# Editing a nanobody against a Francisella ABM domain protein

The target is an ABM domain-containing protein from Francisella: MSEKIIVFVRLDSKNGRNSELYELAKKLIEPINSELGCIHYELGCNKDGTVFEVITFTDENSHKVHMDSKHVQNFLAEIKDLDVEIEIEKFKACT

The binder is a nanobody that starts as: DVQLQASGGGSVQAGGSLRLSCVASQNVAILIAVGWYRQVPGSQRERVALIIGRVIFTAGSVEGRFTISRDNAKNSIYLQMNNLKPEDSAVYYCRATYDRSYWGQGTQVTVSS

A model of the two together, with the target as the first chain:
């Protein structure tokens, strides 16, 4: 029985383009919520404009499918010029 | 945890080449992201190159000169550095992300004019 995977992502444009970054990230809301292995997806930002995502997947494979998806790979390509620092942390659900 | 061992630094004249290597304790195929960063004393680490999935991020200052790659069979991440300039002098750190980001110990690159 596979454990749920919770992923936290922090995105920060080092050249001050967090508003543009957030607008690009909003394009992910519908495709991510349509992934079969995505249980929950939240997108937000803090006061300084840093972008945060919290995603819950049914299992590790669902997280891998998400990372390999066209919508995630397209997003990563779109942010190339925004000098984005990307931090990813994942953990298994505690039950 | 992921352990990273970086090597390949050294001194070279401007225009020269170096290849940095980073050996990971985890199979590099399962890593979410792998990359190279550099740091000059007194500055924050800056991203030089990063692979996430199939997308490669390369800093504009090194584009066309530096190439990141990974070799899953050797559990290794490489940075090929061509046409080196004095401003490329820094400590280079490899980075890998599995459950969080892990960093190597760094390898010094010194480019003399």
């Amino acid at each position: 029985m596979s454990e749920k995977i919770i992923v936290f992502v922090r995105l920060d444009s080092k050249n001050g383009r967090n508003s543009e970054l957030y607008e690009l990230a909003k394009k992910l809301i519908e495709p991510i919520n349509s992934e079969l292995g995505c249980i929950h997806y939240e997108l937000g930002c803090n006061k300084d404009g840093t972008v945060f995502e919290v995603i819950t997947f049914t299992d590790e494979n669902s997280h891998k499918v998400h990372m390999d998806s066209k919508h995630v790979q397209n997003f990563l390509a779109e942010i190339k010029d925004l000098d984005v620092e990307i931090e990813i942390e994942k953990f298994k659900a505690c039950t | 945890d992921v352990q990273l061992q970086a090597s390949g630094g050294g001194s070279v004249q401007a225009g020269g080449s170096l290849r940095l290597s980073c050996v990971a304790s985890q199979n590099v195929a399962i890593l979410i992201a792998v990359g190279w960063y550099r740091q000059v004393p007194g500055s924050q680490r800056e991203r030089v190159a990063l692979i996430i999935g199939r997308v490669i991020f390369t800093a504009g200052s090194v584009e066309g000169r530096f190439t990141i790659s990974r070799d899953n069979a050797k559990n290794s991440i490489y940075l090929q550095m061509n046409n080196l300039k004095p401003e490329d002098s820094a400590v280079y750190y490899c980075r890998a992300t599995y459950d969080r980001s892990y960093w190597g110990q760094g390898t010094q690159v010194t480019v003399s004019s």

The site spans target helices, which supply Met67, Asp68, Gln73, Leu76 and Lys80, and a strand running from Val84 to Lys92. The nanobody's CDR2 loop lies mainly against the helices, with Ile52, Val55 and Phe57 gathered around target Leu76. CDR3 follows the strand, and Ile32 of CDR1 touches both surfaces. Residues are numbered sequentially along each chain, not by an antibody scheme.

All structures and binding outcomes here come from computational prediction rather than measurement. Each round edits the current lead, which is initially the starting design.

Round 1. The edit is valine 55 to aspartate, at a CDR2 position resting against target Gln73 and Leu76. The variant ranks worse. It has no reliably predicted pose, but a likely cost is placing a charge, which prefers water, against a leucine.

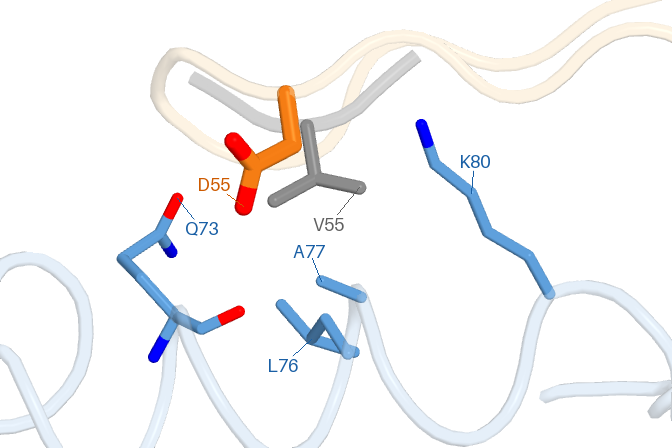
Valine 55 to aspartate is overlaid on the earlier pose, with the old side chain gray, the new one orange, and target Gln73, Leu76, Ala77 and Lys80 blue. Dashes in these pictures mark polar contacts in a single prediction; the text counts only contacts that most of the models share.

Round 2. Isoleucine 52 to serine changes a CDR2 residue that touches target Leu76 and Ile86. The calculation disfavors it and leaves the binder's placement uncertain. A small polar side chain probably covers this hydrophobic patch poorly.

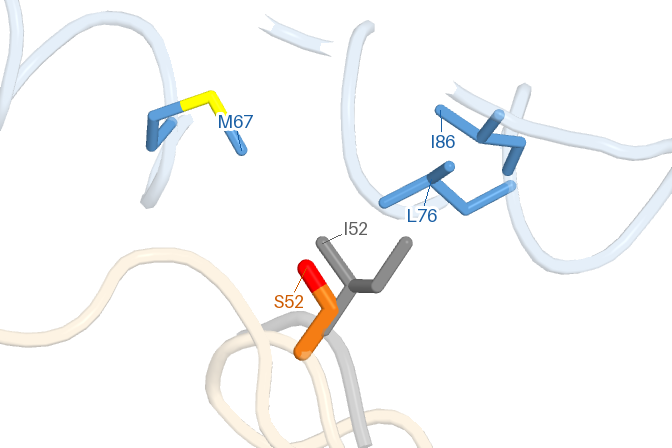
Isoleucine 52 to serine is overlaid on the earlier pose beside target Met67, Leu76 and Ile86.

Round 3. In CDR3, arginine 100 to methionine replaces a residue that only grazes target Ile88 and Glu89. The result is a predicted loss. No dependable pose emerges, though removing a positive charge near the target's glutamate may sacrifice some longer-range attraction.

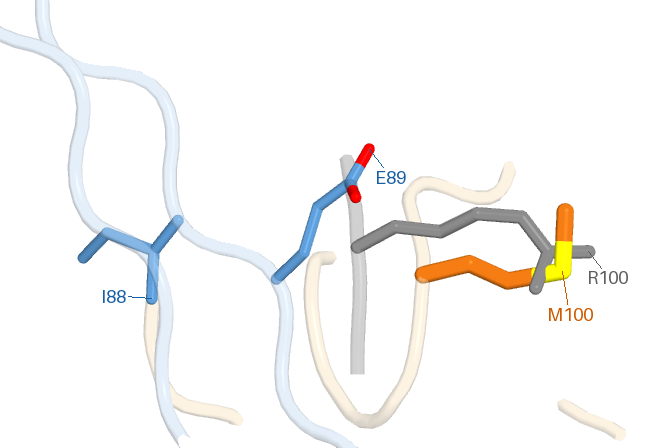
Arginine 100 to methionine is shown with target Ile88 and Glu89.

Round 4. The edit is arginine 54 to phenylalanine in CDR2. The arginine hydrogen-bonds to the backbone of target Asp68 and lies against target Gln73, which its own backbone also bonds. The change is predicted to diminish binding. The new contacts are unresolved; a rigid aromatic ring may fit this polar corner badly.

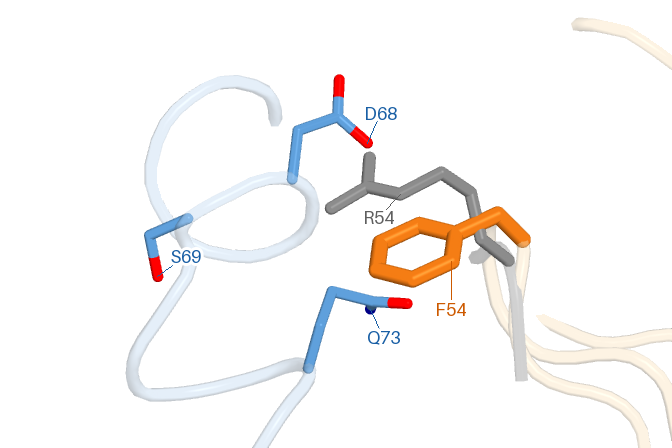
Arginine 54 to phenylalanine is overlaid on the earlier pose near target Asp68, Ser69 and Gln73.

Round 5. Threonine 97 to valine alters a CDR3 residue lying against target Ile88. This ranks better and becomes the current lead. Valine only brushes Ile88, while binder Val55 gains contact with target Ala77. Tighter local packing therefore does not explain the gain, but trading a hydroxyl for a methyl may suit the nonpolar surroundings.

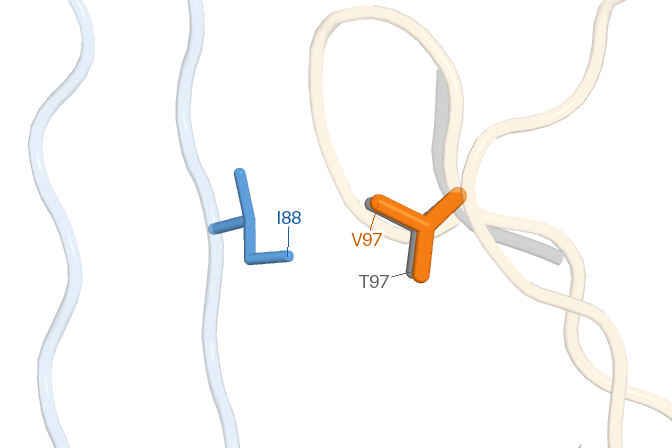
Threonine 97 to valine appears beside target Ile88.

Round 6. Glycine 53 to glutamate adds a side chain where CDR2 scarcely reaches target Gln73. It is predicted to destabilize the complex. The glutamate meets target Met67 but sits near the negative Asp68. The pose shifts, separating binder Arg54 from target Gln73 and binder Phe57 from target Ile86. Charge repulsion and added bulk are both plausible causes.

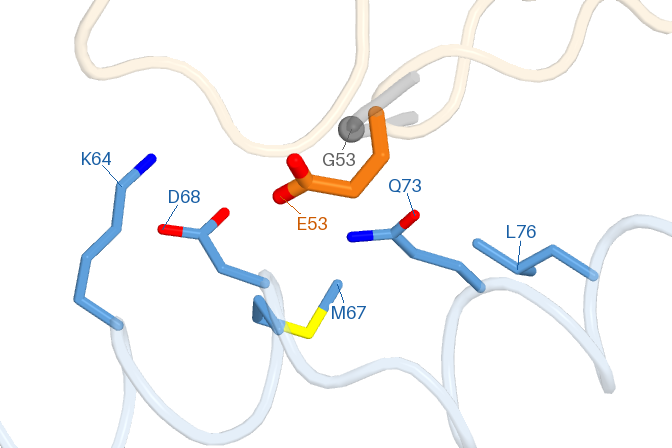
Glycine 53 to glutamate is shown among target Lys64, Met67, Asp68, Gln73 and Leu76.

Round 7. Arginine 54 to threonine comes with valine 97 to glutamate. The arginine contacts target Gln73, and the valine lightly touches target Ile88. The pair ranks far worse, without a trustworthy pose. A carboxylate beside the hydrophobic Ile88 could be costly, but the two effects cannot be separated.

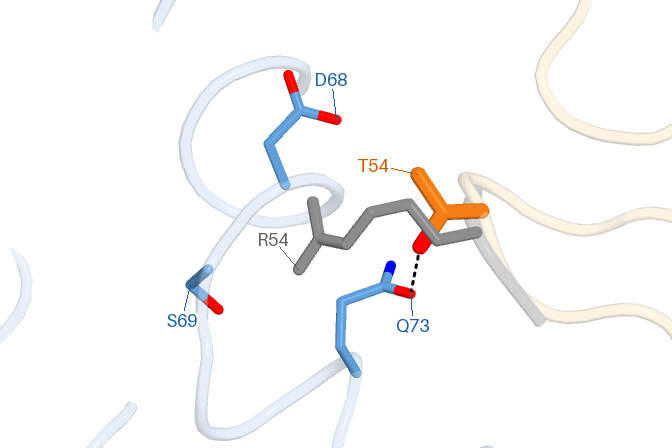
Arginine 54 to threonine is drawn with target Asp68, Ser69 and Gln73.

Round 8. The edits are isoleucine 56 to alanine in CDR2 and arginine 100 to serine. In the current lead, the isoleucine skims target Lys80 and the arginine skims target Ile88 and Glu89. The combination is disfavored. Ser100 no longer reaches Glu89, and despite new framework contacts, binder Phe57 leaves target Ile86 and binder Arg54 loses its bond to target Gln73. Lost positive charge would fit round 3, although the smaller residue at 56 may also matter.

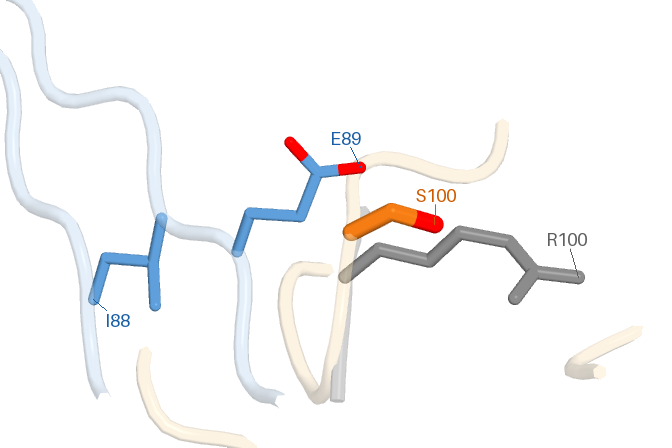
Arginine 100 to serine appears next to target Ile88 and Glu89.

Round 9. Arginine 54 to glycine removes the side chain from a residue that leans on target Gln73 and bonds to it through the backbone. A predicted loss follows. Binder Gly53 takes over the bond, but position 54 makes no lasting contact, and binder Val55 and Phe57 lose target Ala77 and Ile86, respectively. Consecutive glycines may leave the loop too flexible.

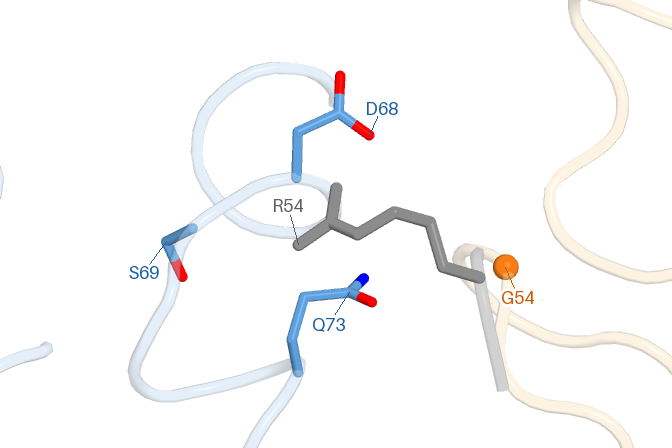
Arginine 54 to glycine is shown near target Asp68, Ser69 and Gln73.

Round 10. Aspartate 99 to tryptophan changes a CDR3 residue that touches target Lys90 and shares a backbone-to-backbone hydrogen bond with it. The edit is predicted to boost binding and joins Val97 in the current lead. Tryptophan keeps those interactions and also reaches target Ile5, Phe91 and Lys92. Its broad ring probably buries enough nonpolar surface to outweigh a lost bond between binder Ser101 and target Glu87.

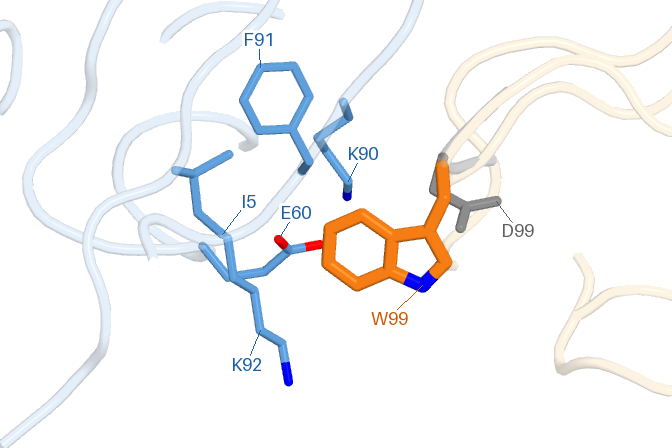
Aspartate 99 to tryptophan is drawn among target Ile5, Glu60, Lys90, Phe91 and Lys92.

Round 11. Valine 55 to phenylalanine enlarges a residue now nestled against target Leu76, Ala77 and Lys80. The predicted loss is large, and the binder cannot be placed with confidence. Together with round 1, this suggests a space that suits a side chain both nonpolar and compact.

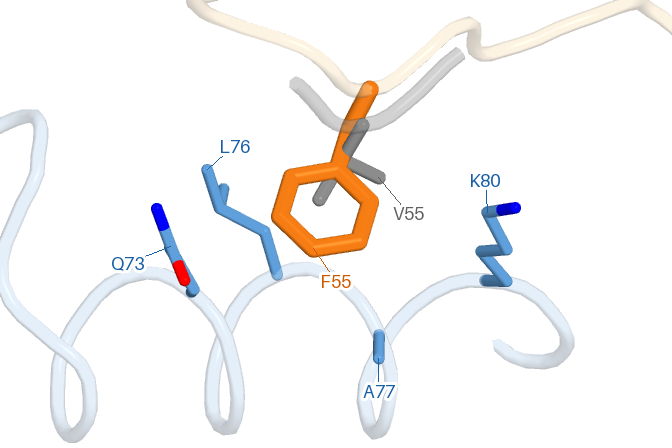
Valine 55 to phenylalanine appears with target Gln73, Leu76, Ala77 and Lys80.

Round 12. Phenylalanine 57 to leucine is paired with arginine 95 to glycine in CDR3. The ring contacts target Leu76, Ile79, Lys80 and Ile86; the arginine bonds to the backbone of target Ile86 and forms a salt bridge with Glu87. The calculation strongly disfavors the pair and gives no reliable pose. Reduced packing, lost polar anchoring or both could be responsible.

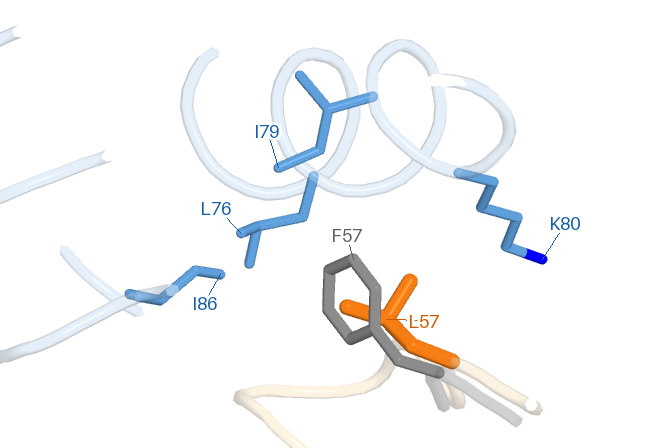
Phenylalanine 57 to leucine is shown against target Leu76, Ile79, Lys80 and Ile86.

Round 13. The edit is glycine 53 to serine, where the binder has only glancing contact with target Gln73. The ranking is essentially unchanged, so the current lead stays. Serine bonds to the backbone of target Met67, but binder Arg54 loses its bond to Gln73 and binder Val55 leaves target Lys80. These changes may cancel out.

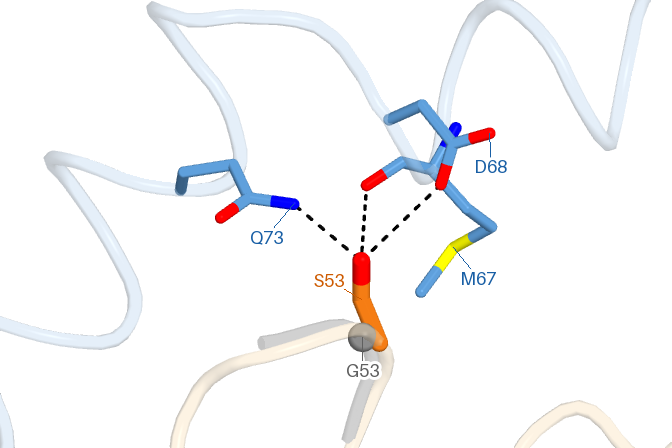
Glycine 53 to serine is drawn beside target Met67, Asp68 and Gln73.

Round 14. Isoleucine 52 to valine trims the side chain spanning target Leu76 and Ile86. The variant ranks about the same and is not kept. Valine holds only Leu76, and binder Arg54 loses its bond to target Gln73. Elsewhere, binder Ile32 meets target Met67, and binder Tyr37 and Arg95 engage target Glu85. Unlike serine, valine seems to retain enough hydrophobic character.

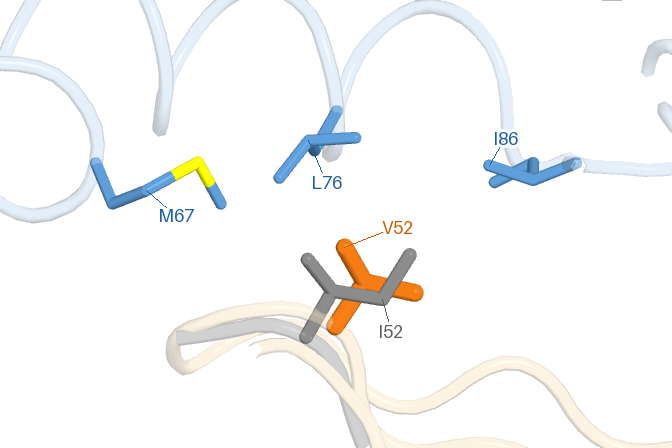
Isoleucine 52 to valine appears with target Met67, Leu76 and Ile86.

Round 15. Glycine 53 to glutamine puts a long, neutral side chain at the position grazing target Gln73. Predicted binding diminishes. Yet glutamine hydrogen-bonds to target Asp68 and the Met67 backbone, and CDR3 gains contacts, while binder Arg54 loses its bond to Gln73. The contacts alone do not explain the result; as with glutamate, length may be a burden.

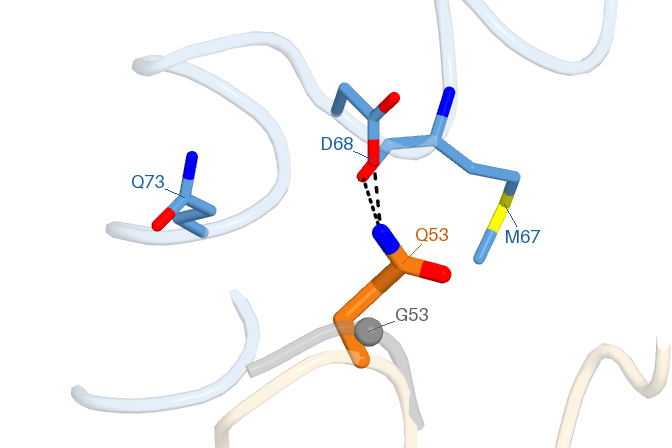
Glycine 53 to glutamine is shown near target Met67, Asp68 and Gln73.

Round 16. Glycine 53 to serine is combined with arginine 54 to alanine. The glycine hardly touches target Gln73, while the arginine hydrogen-bonds with that residue and the backbone of target Asp68. The pair is predicted to stabilize the complex, and both edits enter the current lead. Ser53 bonds to target Asp68, Gln73 and the Met67 backbone; Ala54 just brushes Gln73, and binder Val55 leaves target Lys80. Since serine alone is neutral, alanine may let it settle into place without the looseness of glycine. Alanine by itself is untested.

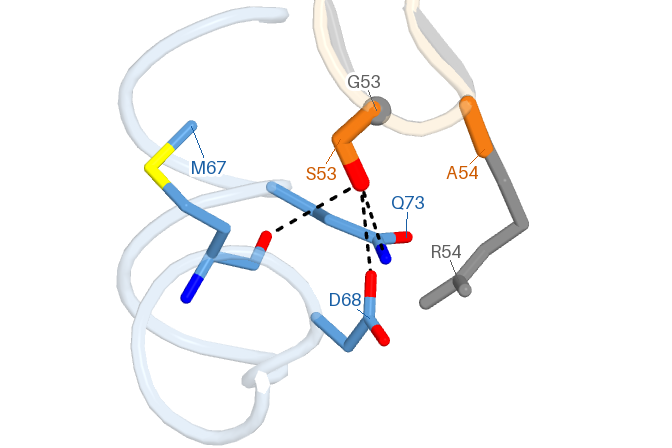
Glycine 53 to serine and arginine 54 to alanine are drawn with target Met67, Asp68 and Gln73.

Round 17. Tyrosine 98 to serine accompanies serine 101 to threonine in CDR3. The tyrosine bonds to target Glu60 and rests on Lys90, while the serine lightly touches target Glu87 and Ile88. This variant ranks worse. Ser98 loses the Glu60 bond and most contact with Lys90. Binder Trp99 now touches Glu60, but binder Arg95 loses its bond to target Ile86. Losing tyrosine's reach is a plausible cause, though neither edit is isolated.

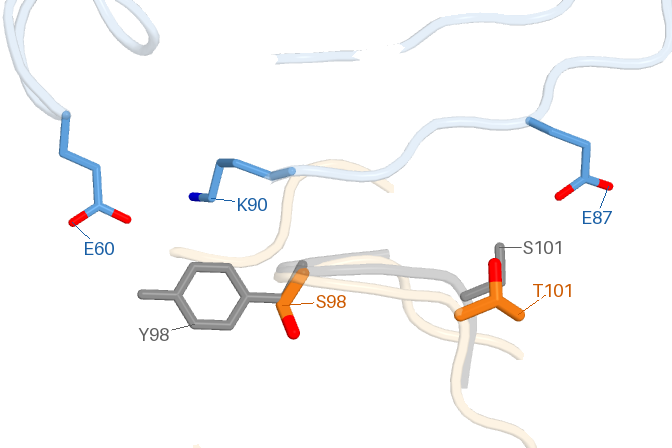
Tyrosine 98 to serine and serine 101 to threonine appear with target Glu60, Glu87 and Lys90.

The best design is the lead from round 16, carrying Ser53, Ala54, Val97 and Trp99. It ranks far better than the start, and its interface is predicted with moderate confidence.

Its sequence is: DVQLQASGGGSVQAGGSLRLSCVASQNVAILIAVGWYRQVPGSQRERVALIISAVIFTAGSVEGRFTISRDNAKNSIYLQMNNLKPEDSAVYYCRAVYWRSYWGQGTQVTVSS

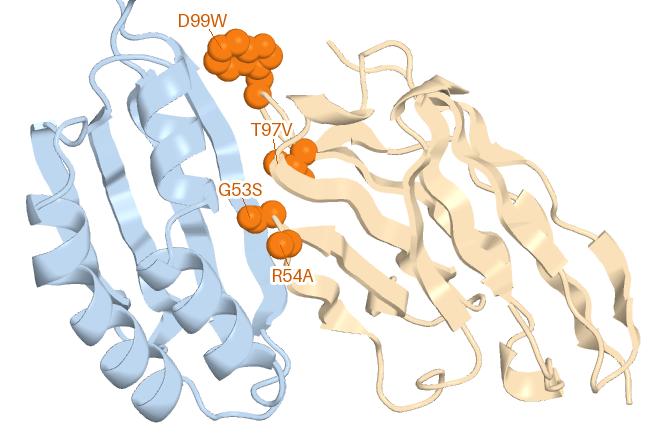
The final complex shows the target in pale blue and the binder in pale orange, with side chains that differ from the start as orange spheres.

The predictions favor a binder that covers the hydrophobic patch around target Leu76 and Ile86 with well-sized side chains: isoleucine or valine at 52 and a compact valine at 55, alongside Phe57. Near target Met67, Asp68 and Gln73, they favor a small hydrogen-bonding serine at binder position 53, paired with alanine at 54.

Along the target strand, they favor nonpolar valine at binder position 97 and a broad tryptophan at 99, reaching target Ile5 and Lys90 through Lys92. Binder Arg100 seems worth keeping near target Glu89. Binder Phe57, Arg95 and Tyr98 also appear to carry the interface, though each is changed only in a paired edit. The calculation disfavors serine at binder position 52, long side chains at 53, phenylalanine or glycine at 54, and negative charge or aromatic bulk at 55.